The target was the E3 ubiquitin-protein ligase ZNRF1 from Osteoglossocephalai, possibly a single domain of it.

Target sequence: MWKRIKVGFKCPVCSKSVASNEMEVHFIMCLSKPRLSYNDDVLARDAGECVICLEELQQGDTIARLPCLCIYHKSCIDSWFEINRSCPEHPSD

Starting minibinder: PGPPEVMLEQMRIFRRIVEAPAKEAQRLLEEMRRIIEASSYFSKVARRMMYSIYNQAKSVVEAKIALENQ

The two are predicted to dock like this:
Amino acid sequence: MWKRIKVGFKCPVCSKSVASNEMEVHFIMCLSKPRLSYNDDVLARDAGECVICLEELQQGDTIARLPCLCIYHKSCIDSWFEINRSCPEHPSD
Amino acid sequence: PGPPEVMLEQMRIFRRIVEAPAKEAQRLLEEMRRIIEASSYFSKVARRMMYSIYNQAKSVVEAKIALENQ
Repeated sequence: MWKRIKVGFKCPVCSKSVASNEMEVHFIMCLSKPRLSYNDDVLARDAGECVICLEELQQGDTIARLPCLCIYHKSCIDSWFEINRSCPEHPSD
Repeated sequence: PGPPEVMLEQMRIFRRIVEAPAKEAQRLLEEMRRIIEASSYFSKVARRMMYSIYNQAKSVVEAKIALENQ
């Protein structure tokens, strides 16, 4: 029967798998975590891709350096932290 | 409403999809898609998360259709 289908849900905030009946509570708890701090910087040379926007991190860009050493455009990580509380690449932290 | 509130609504719809037969689940999936379209003013990050929820719901609906055909 349909209600016997066991469905996992991958949280878009932290990527943890949770039961479908726990999704809302889990999401609220994810939003309750304190935001990570980061250091502002201006990128000294090209550094690959910002995984938030999928565009290049270029020399001269204003960036954020997270405690985990990941780098993002400052505007991208600020938008990310409107909903999320942890690094896009390290969601369980 | 902002992105967190809209995403909670998507999750409530997701729960209804899980419990519904395939026909109702398909209707609910379309409702979830319409919520994304109505949220065009949200940031790219927020919209990507909303599509992640939607794509997971779509996979559930596809599984229900497959089971109904057996």

All structures and effects described here were computed, and none was confirmed by experiment.

The first mutant had phenylalanine in place of the binder's Ala46 and leucine in place of Met49, and it ranked lower than the starting design, which remained the reference. In helix 3, Met49 had rested against the target's Pro12, Trp80, Ile83 and Asn84, while Ala46 grazed target Ile83. A bulky ring or a branched leucine may have crowded this patch, but the mutant could not be placed reliably enough to tell.

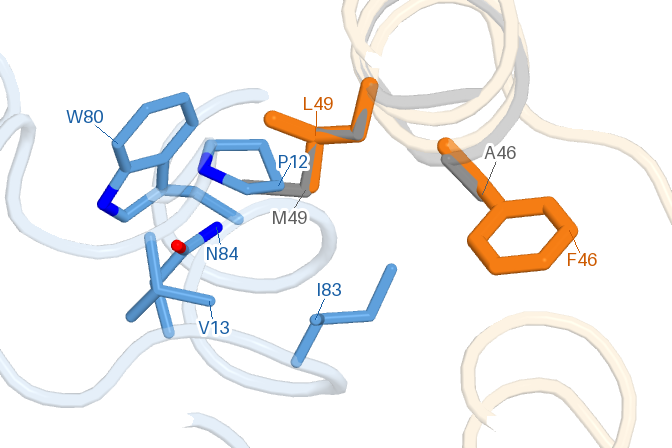
Leucine for Met49 and phenylalanine for Ala46, laid onto the earlier pose near target Pro12, Trp80 and Ile83, with old side chains gray, new ones orange and target residues blue. Dashes in these pictures mark polar contacts in a single prediction; the text goes by what most predictions agree on, which may be fewer bonds.

Isoleucine in place of Arg12, with histidine in place of Ala20, left predicted affinity about level, and the reference stood. Ile12, in helix 1, still touched the target's Glu24 but could not keep arginine's salt bridge, and His20, in a loop, only brushed target Trp2. That salt bridge seemed dispensable.

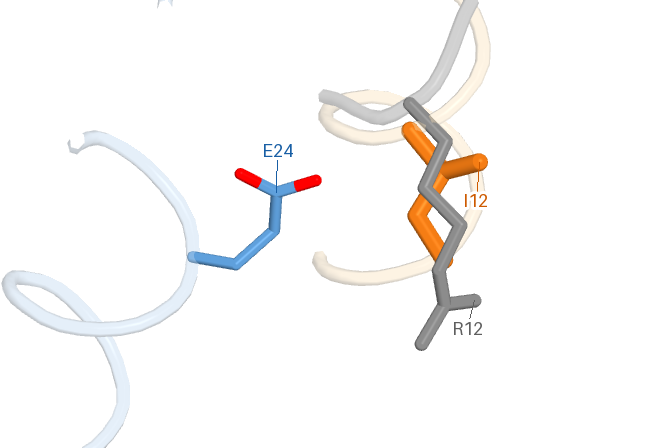
Isoleucine for Arg12, beside target Glu24.

With isoleucine in place of Met7 and serine in place of Arg12, the binder was predicted to bind better, and this became the reference. Ile7, in helix 1, covered the same target residues as methionine, Phe27 and Ile83, perhaps at less cost in lost flexibility. Ser12 all but let go of target Glu24, while the binder's Glu19 gained a salt bridge to target Arg4. Neither change could be credited alone.

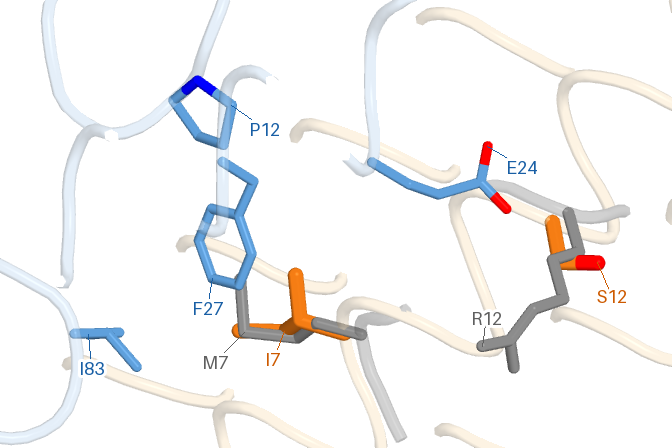
Isoleucine for Met7 and serine for Arg12, with target Glu24, Phe27 and Ile83.

Arginine in place of Met11, isoleucine in place of Glu19 and methionine in place of Gln56 were predicted to diminish binding sharply, and all were dropped. No dependable pose emerged. Met11, in helix 1, had sat among the target's Phe9, Pro12, Met23, Glu24 and Phe27, a mostly hydrophobic site that probably resisted a charge. The other changes removed Glu19's salt bridge and the amide with which Gln56, in helix 3, hydrogen-bonded to the backbone of target Lys10.

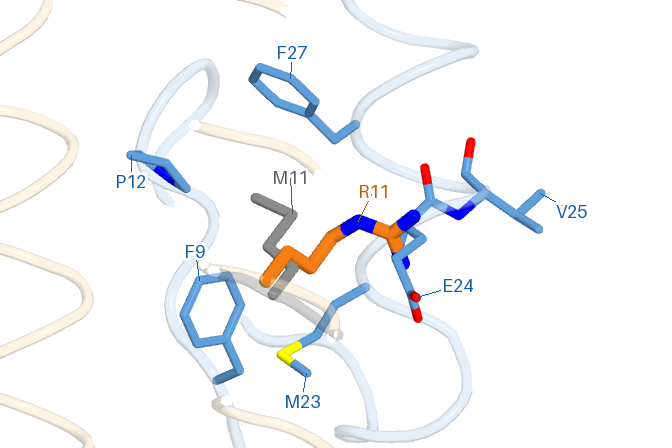
Arginine for Met11, laid onto the earlier pose among target Phe9, Pro12, Met23, Glu24 and Phe27.

A mutant with asparagine in place of Phe14 and tyrosine in place of Ile53 ranked alongside the reference and was not kept. Phe14, in helix 1, had reached the target's Val7, Phe9 and Met23, whereas asparagine met only Phe9. Across in helix 3, Tyr53 kept target Phe9 and exchanged Pro12 for Met23, so one ring may have compensated for the other.

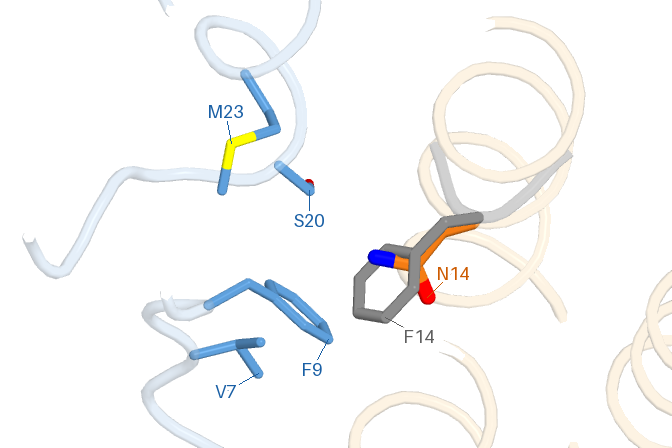
Asparagine for Phe14, with target Val7, Phe9 and Met23.

Predicted affinity rose with aspartate in place of both Val18 and Ser52, and the pair was carried forward. In helix 1, Asp18 traded valine's hydrophobic contact with target Val7 for a hydrogen bond to target Ser20, a natural partner for a carboxylate. Asp52, in helix 3, only skirted target Lys10 and Pro12, though its charge may have complemented the lysine. The binder's Glu19 lost its salt bridge.

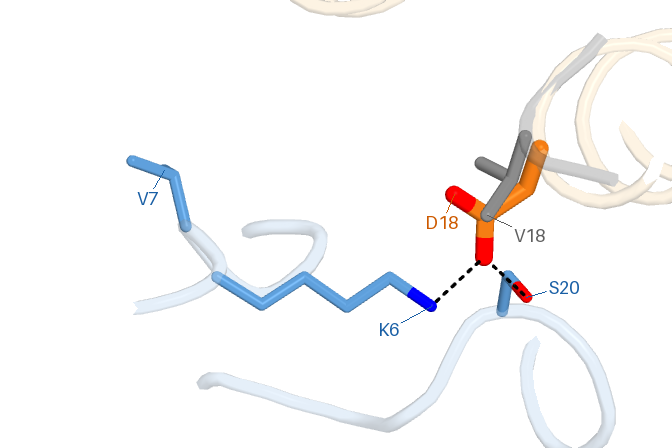
Aspartate for Val18, near target Val7 and Ser20.

Asparagine in place of Glu19 and histidine in place of Ser43 made no appreciable difference to predicted binding, so the reference stayed. Neither residue at position 19 engaged the target. His43, in the loop before helix 3, lay against target Ser79, which serine had only grazed, and hydrogen-bonded to target Glu82, yet these contacts brought no evident gain.

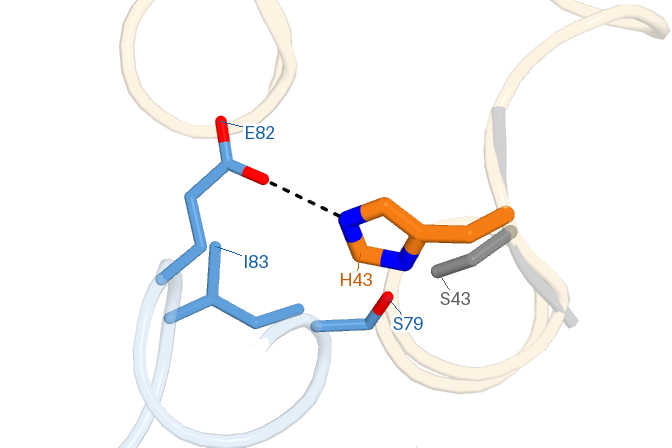
Histidine for Ser43, with target Ser79 and Glu82.

Putting methionine in place of Ile7, arginine in place of Ser12 and valine in place of Asp18 was predicted to destabilize the complex, and these reversions were discarded. Arg12 recovered its salt bridge to target Glu24, and Met7 added target Pro12, but Val18 returned to target Val7 and gave up the hydrogen bond to Ser20. The restored salt bridge evidently did not make up for the rest.

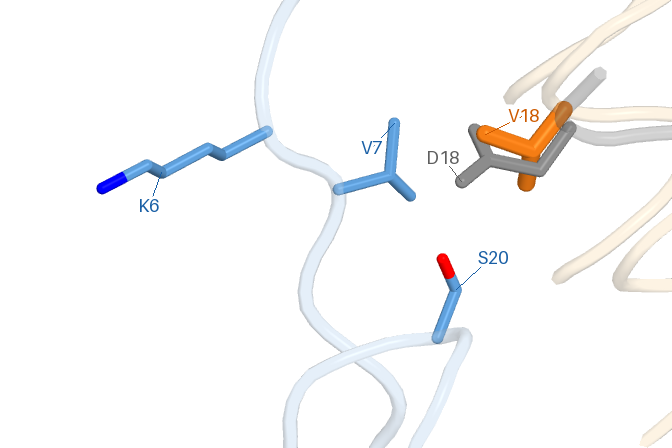
Valine for Asp18, near target Val7 and Ser20.

Methionine in place of Ile7, together with serine in place of Asp52, ranked below the reference and was set aside. Met7 touched target Phe27 and Ile83 as before, and Ser52 lost a marginal contact with target Lys10. As in the previous mutant, the binder's Pro4 and Val45 left target Ile83 while its Pro3 moved in, suggesting that the residue at position 7 influenced how its neighbors settled.

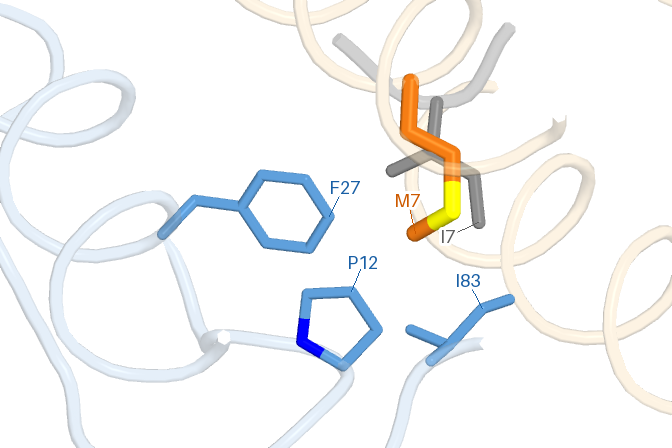
Methionine for Ile7, with target Pro12, Phe27 and Ile83.

Predicted affinity fell with threonine in place of Ser43 and glycine in place of Leu67, and neither was retained. Thr43 made firmer contact with target Ser79, while Gly67 lost only a glancing touch on target Arg4. The contacts explained little, although glycine may have loosened the end of helix 3.

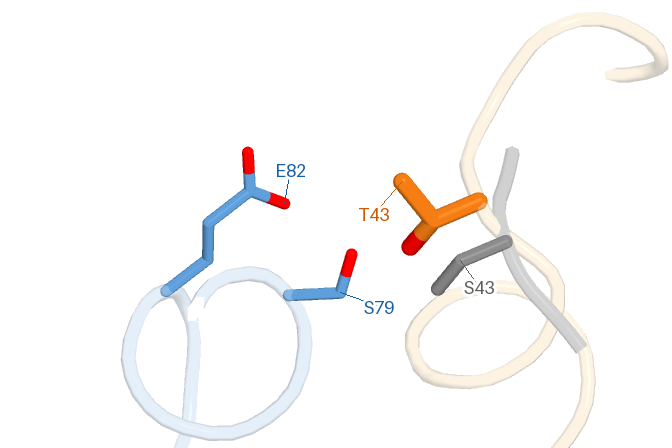
Threonine for Ser43, beside target Ser79 and Glu82.

The mutant with arginine in place of Met11 and tryptophan in place of Asp52 was predicted to bind far worse and was abandoned. Its position on the target was uncertain. The large indole may have crowded target Lys10 and Pro12, but the recurrence of Arg11 suggested that a charge fitted poorly between target Phe9, Met23 and Phe27.

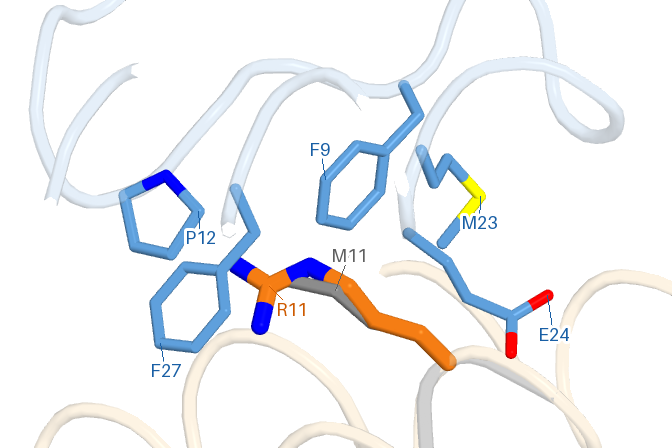
Arginine for Met11, laid onto the earlier pose by target Phe9, Met23 and Phe27.

Histidine in place of Ser43, alanine in place of Val45 and arginine in place of Lys64 were predicted to boost binding, giving a new reference. His43 hydrogen-bonded to target Glu82 and the backbone of Ser79, and leaned on Ile83. In helix 3, Ala45 kept target Trp80 but relinquished Ser79 and Ile83, and Arg64 found no lasting partner. The binder's Lys44 gained a hydrogen bond to the backbone of target Cys53, and Met49 reached target Phe27. Since His43 had brought no gain in an earlier mutant, the smaller alanine may have let this end of the helix seat better.

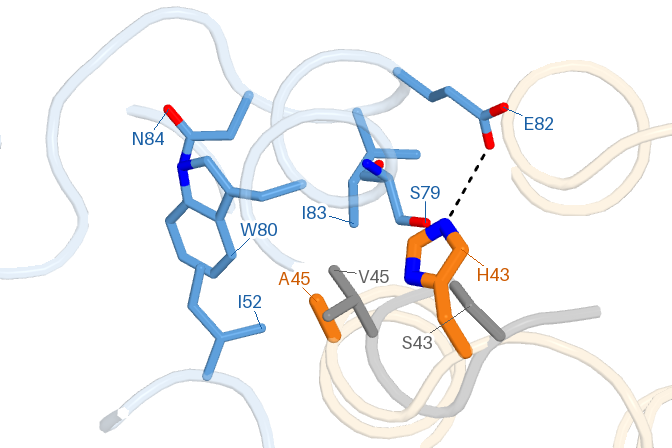
Alanine for Val45 and histidine for Ser43, with target Ser79, Trp80, Glu82 and Ile83.

Arginine in place of Glu9, with asparagine in place of both Glu19 and Tyr41, ranked higher and took over as the reference. None of these positions, the first two in helix 1 and the third in a loop, held a persistent contact before or after. Any benefit was presumably indirect, perhaps through the binder's charge or conformation.

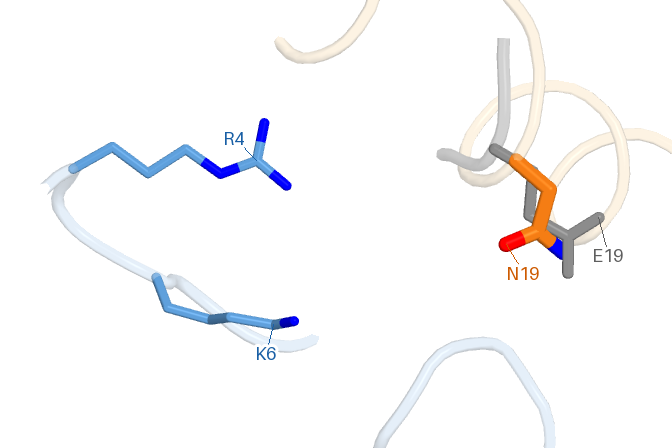
Asparagine for Glu19, with target Arg4 and Lys6.

Predicted affinity fell steeply with glutamine in place of Leu8, leucine in place of Gln56 and lysine in place of Gln70, so the reference held. Leu56 could not hydrogen-bond to the backbone of target Lys10, and lay instead against target Trp2, Lys3, Arg4 and Phe9. Gln8, in helix 1, lost target Glu24 and set a polar group against Phe27 and Ile28, while the terminal Lys70 stayed clear. The binder's Met11, Arg48 and Met49 also lost contacts, suggesting a wider disturbance.

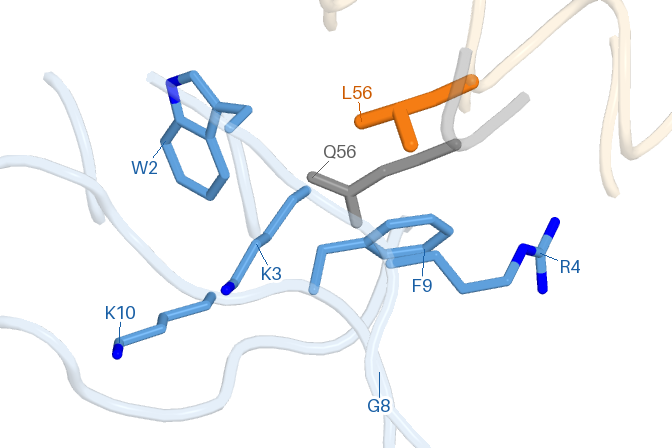
Leucine for Gln56, with target Trp2, Lys3, Arg4, Phe9 and Lys10.

Valine in place of Phe14 and glutamate in place of Asp52 left the predicted stability of the complex much the same and were not adopted. Val14 kept target Phe9 and Ser20 but fell short of Met23. The longer Glu52 formed a salt bridge with target Lys10 and settled against Pro12, possibly offsetting that loss.

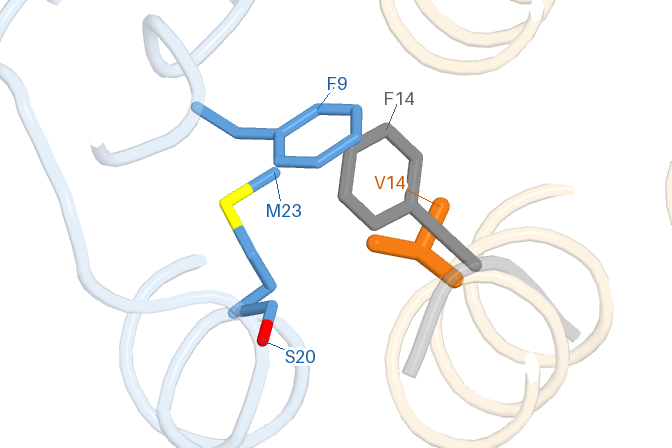
Valine for Phe14, with target Phe9, Ser20 and Met23.

With serine in place of Met11, tyrosine in place of Arg48 and tryptophan in place of Met49, the mutant ranked far lower and was dropped. Little Ser11 reached only target Met23, leaving Phe9, Glu24 and Phe27. Tyr48, in helix 3, lost arginine's hydrogen bond to the backbone of target Ile52, and the binder's Lys44 parted from target Glu55. Trp49 preserved methionine's contacts with target Pro12, Val13, Phe27 and Ile83, though its bulk might have displaced neighbors.

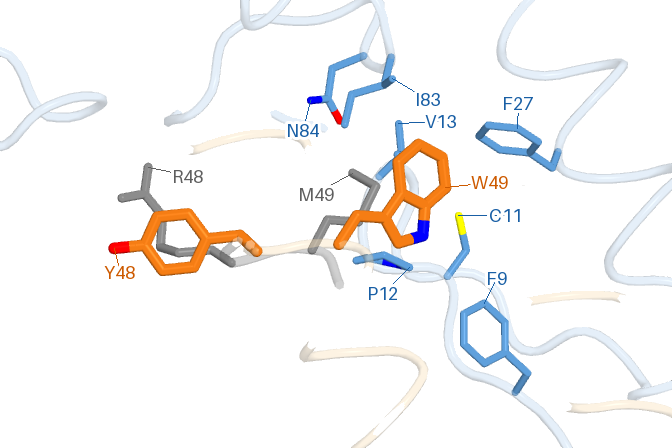
Tryptophan for Met49 and tyrosine for Arg48, with target Pro12, Val13, Phe27 and Ile83.

Proline in place of Leu8, arginine in place of Lys44 and histidine in place of Arg48 were predicted to diminish binding and went no further. Pro8 retained only target Phe27 and may have strained helix 1. Arg44, despite keeping the charge, lost lysine's hydrogen bond to target Cys53 and salt bridge to Glu55, resting on Leu54 instead. His48 was probably too short to reach the backbone of target Ile52.

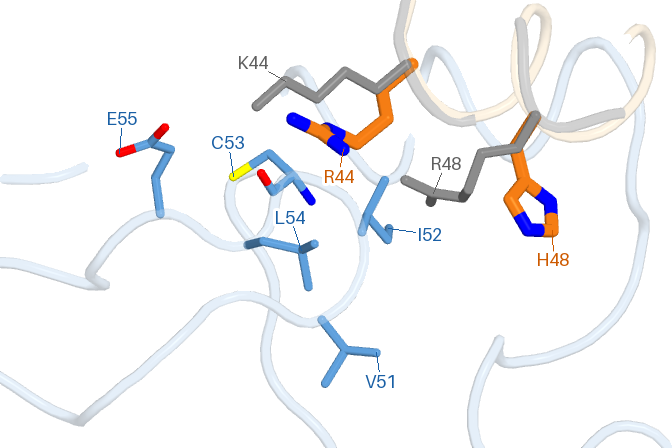
Arginine for Lys44 and histidine for Arg48, along target Ile52, Cys53, Leu54 and Glu55.

Glutamine in place of Met11 and methionine in place of Ala45 were predicted to destabilize the complex severely, leaving the reference unchanged. Gln11, similar in size but polar, lost target Phe9. Met45 added target Ile52 to its contact with Trp80, but the binder's Lys44 lost its salt bridge and Arg48 its hydrogen bond, as though the longer side chain had propped them away.

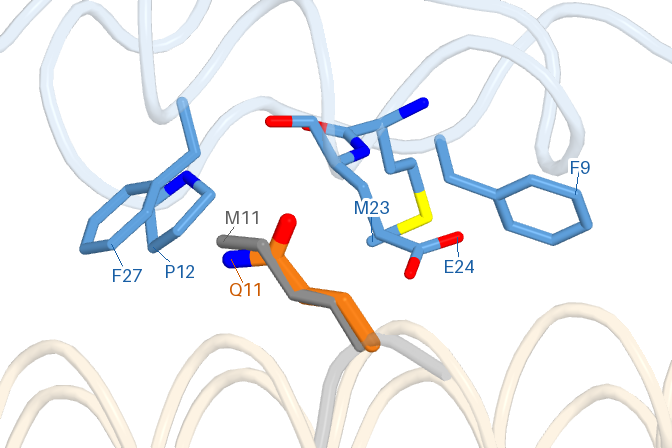
Glutamine for Met11, among target Phe9, Met23, Glu24 and Phe27.

The best design was therefore the reference that acquired Arg9, Asn19 and Asn41, having already gathered Ile7, Ser12, Asp18, His43, Ala45, Asp52 and Arg64. It ranked far higher than the start, and its interface was modelled with confidence.

Final minibinder: PGPPEVILRQMSIFRRIDNAPAKEAQRLLEEMRRIIEASSNFHKAARRMMYDIYNQAKSVVEARIALENQ

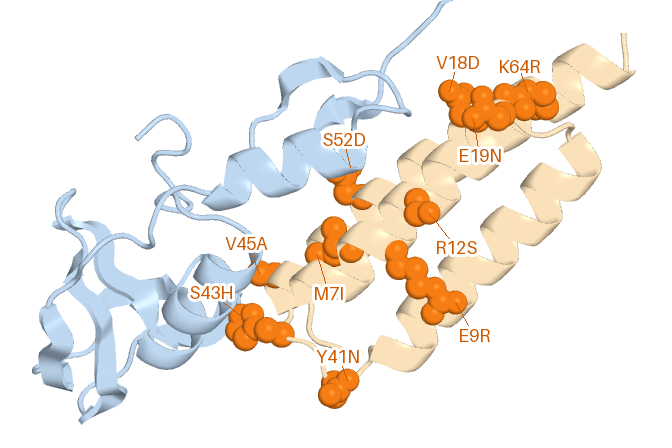
The whole final complex, with the target pale blue, the binder pale orange and side chains that differ from the start as orange spheres.

The predictions favored a hydrophobic center, with the binder's Ile7, Leu8, Met11, Met49 and Ile53 covering the target's Phe9, Pro12, Met23, Phe27 and Ile83. Around it they favored well-placed polar groups: Gln56, Arg48 and Lys44 bonding to the backbone of target Lys10, Ile52 and Cys53, Asp18 to target Ser20, and Arg15 and Lys44 pairing with target Glu24 and Glu55. At the edge, His43 and a small residue at binder position 45 suited target Ser79 and Trp80, and an acid at binder position 52 suited target Lys10. Binder position 14 appeared more forgiving, and position 12 needed no salt bridge. Because changes always came in groups, the warnings remain inferences, but the predictions argued against polar or charged replacements for Met11, hydrophobic ones for Gln56, and proline or glycine at the helical positions tried.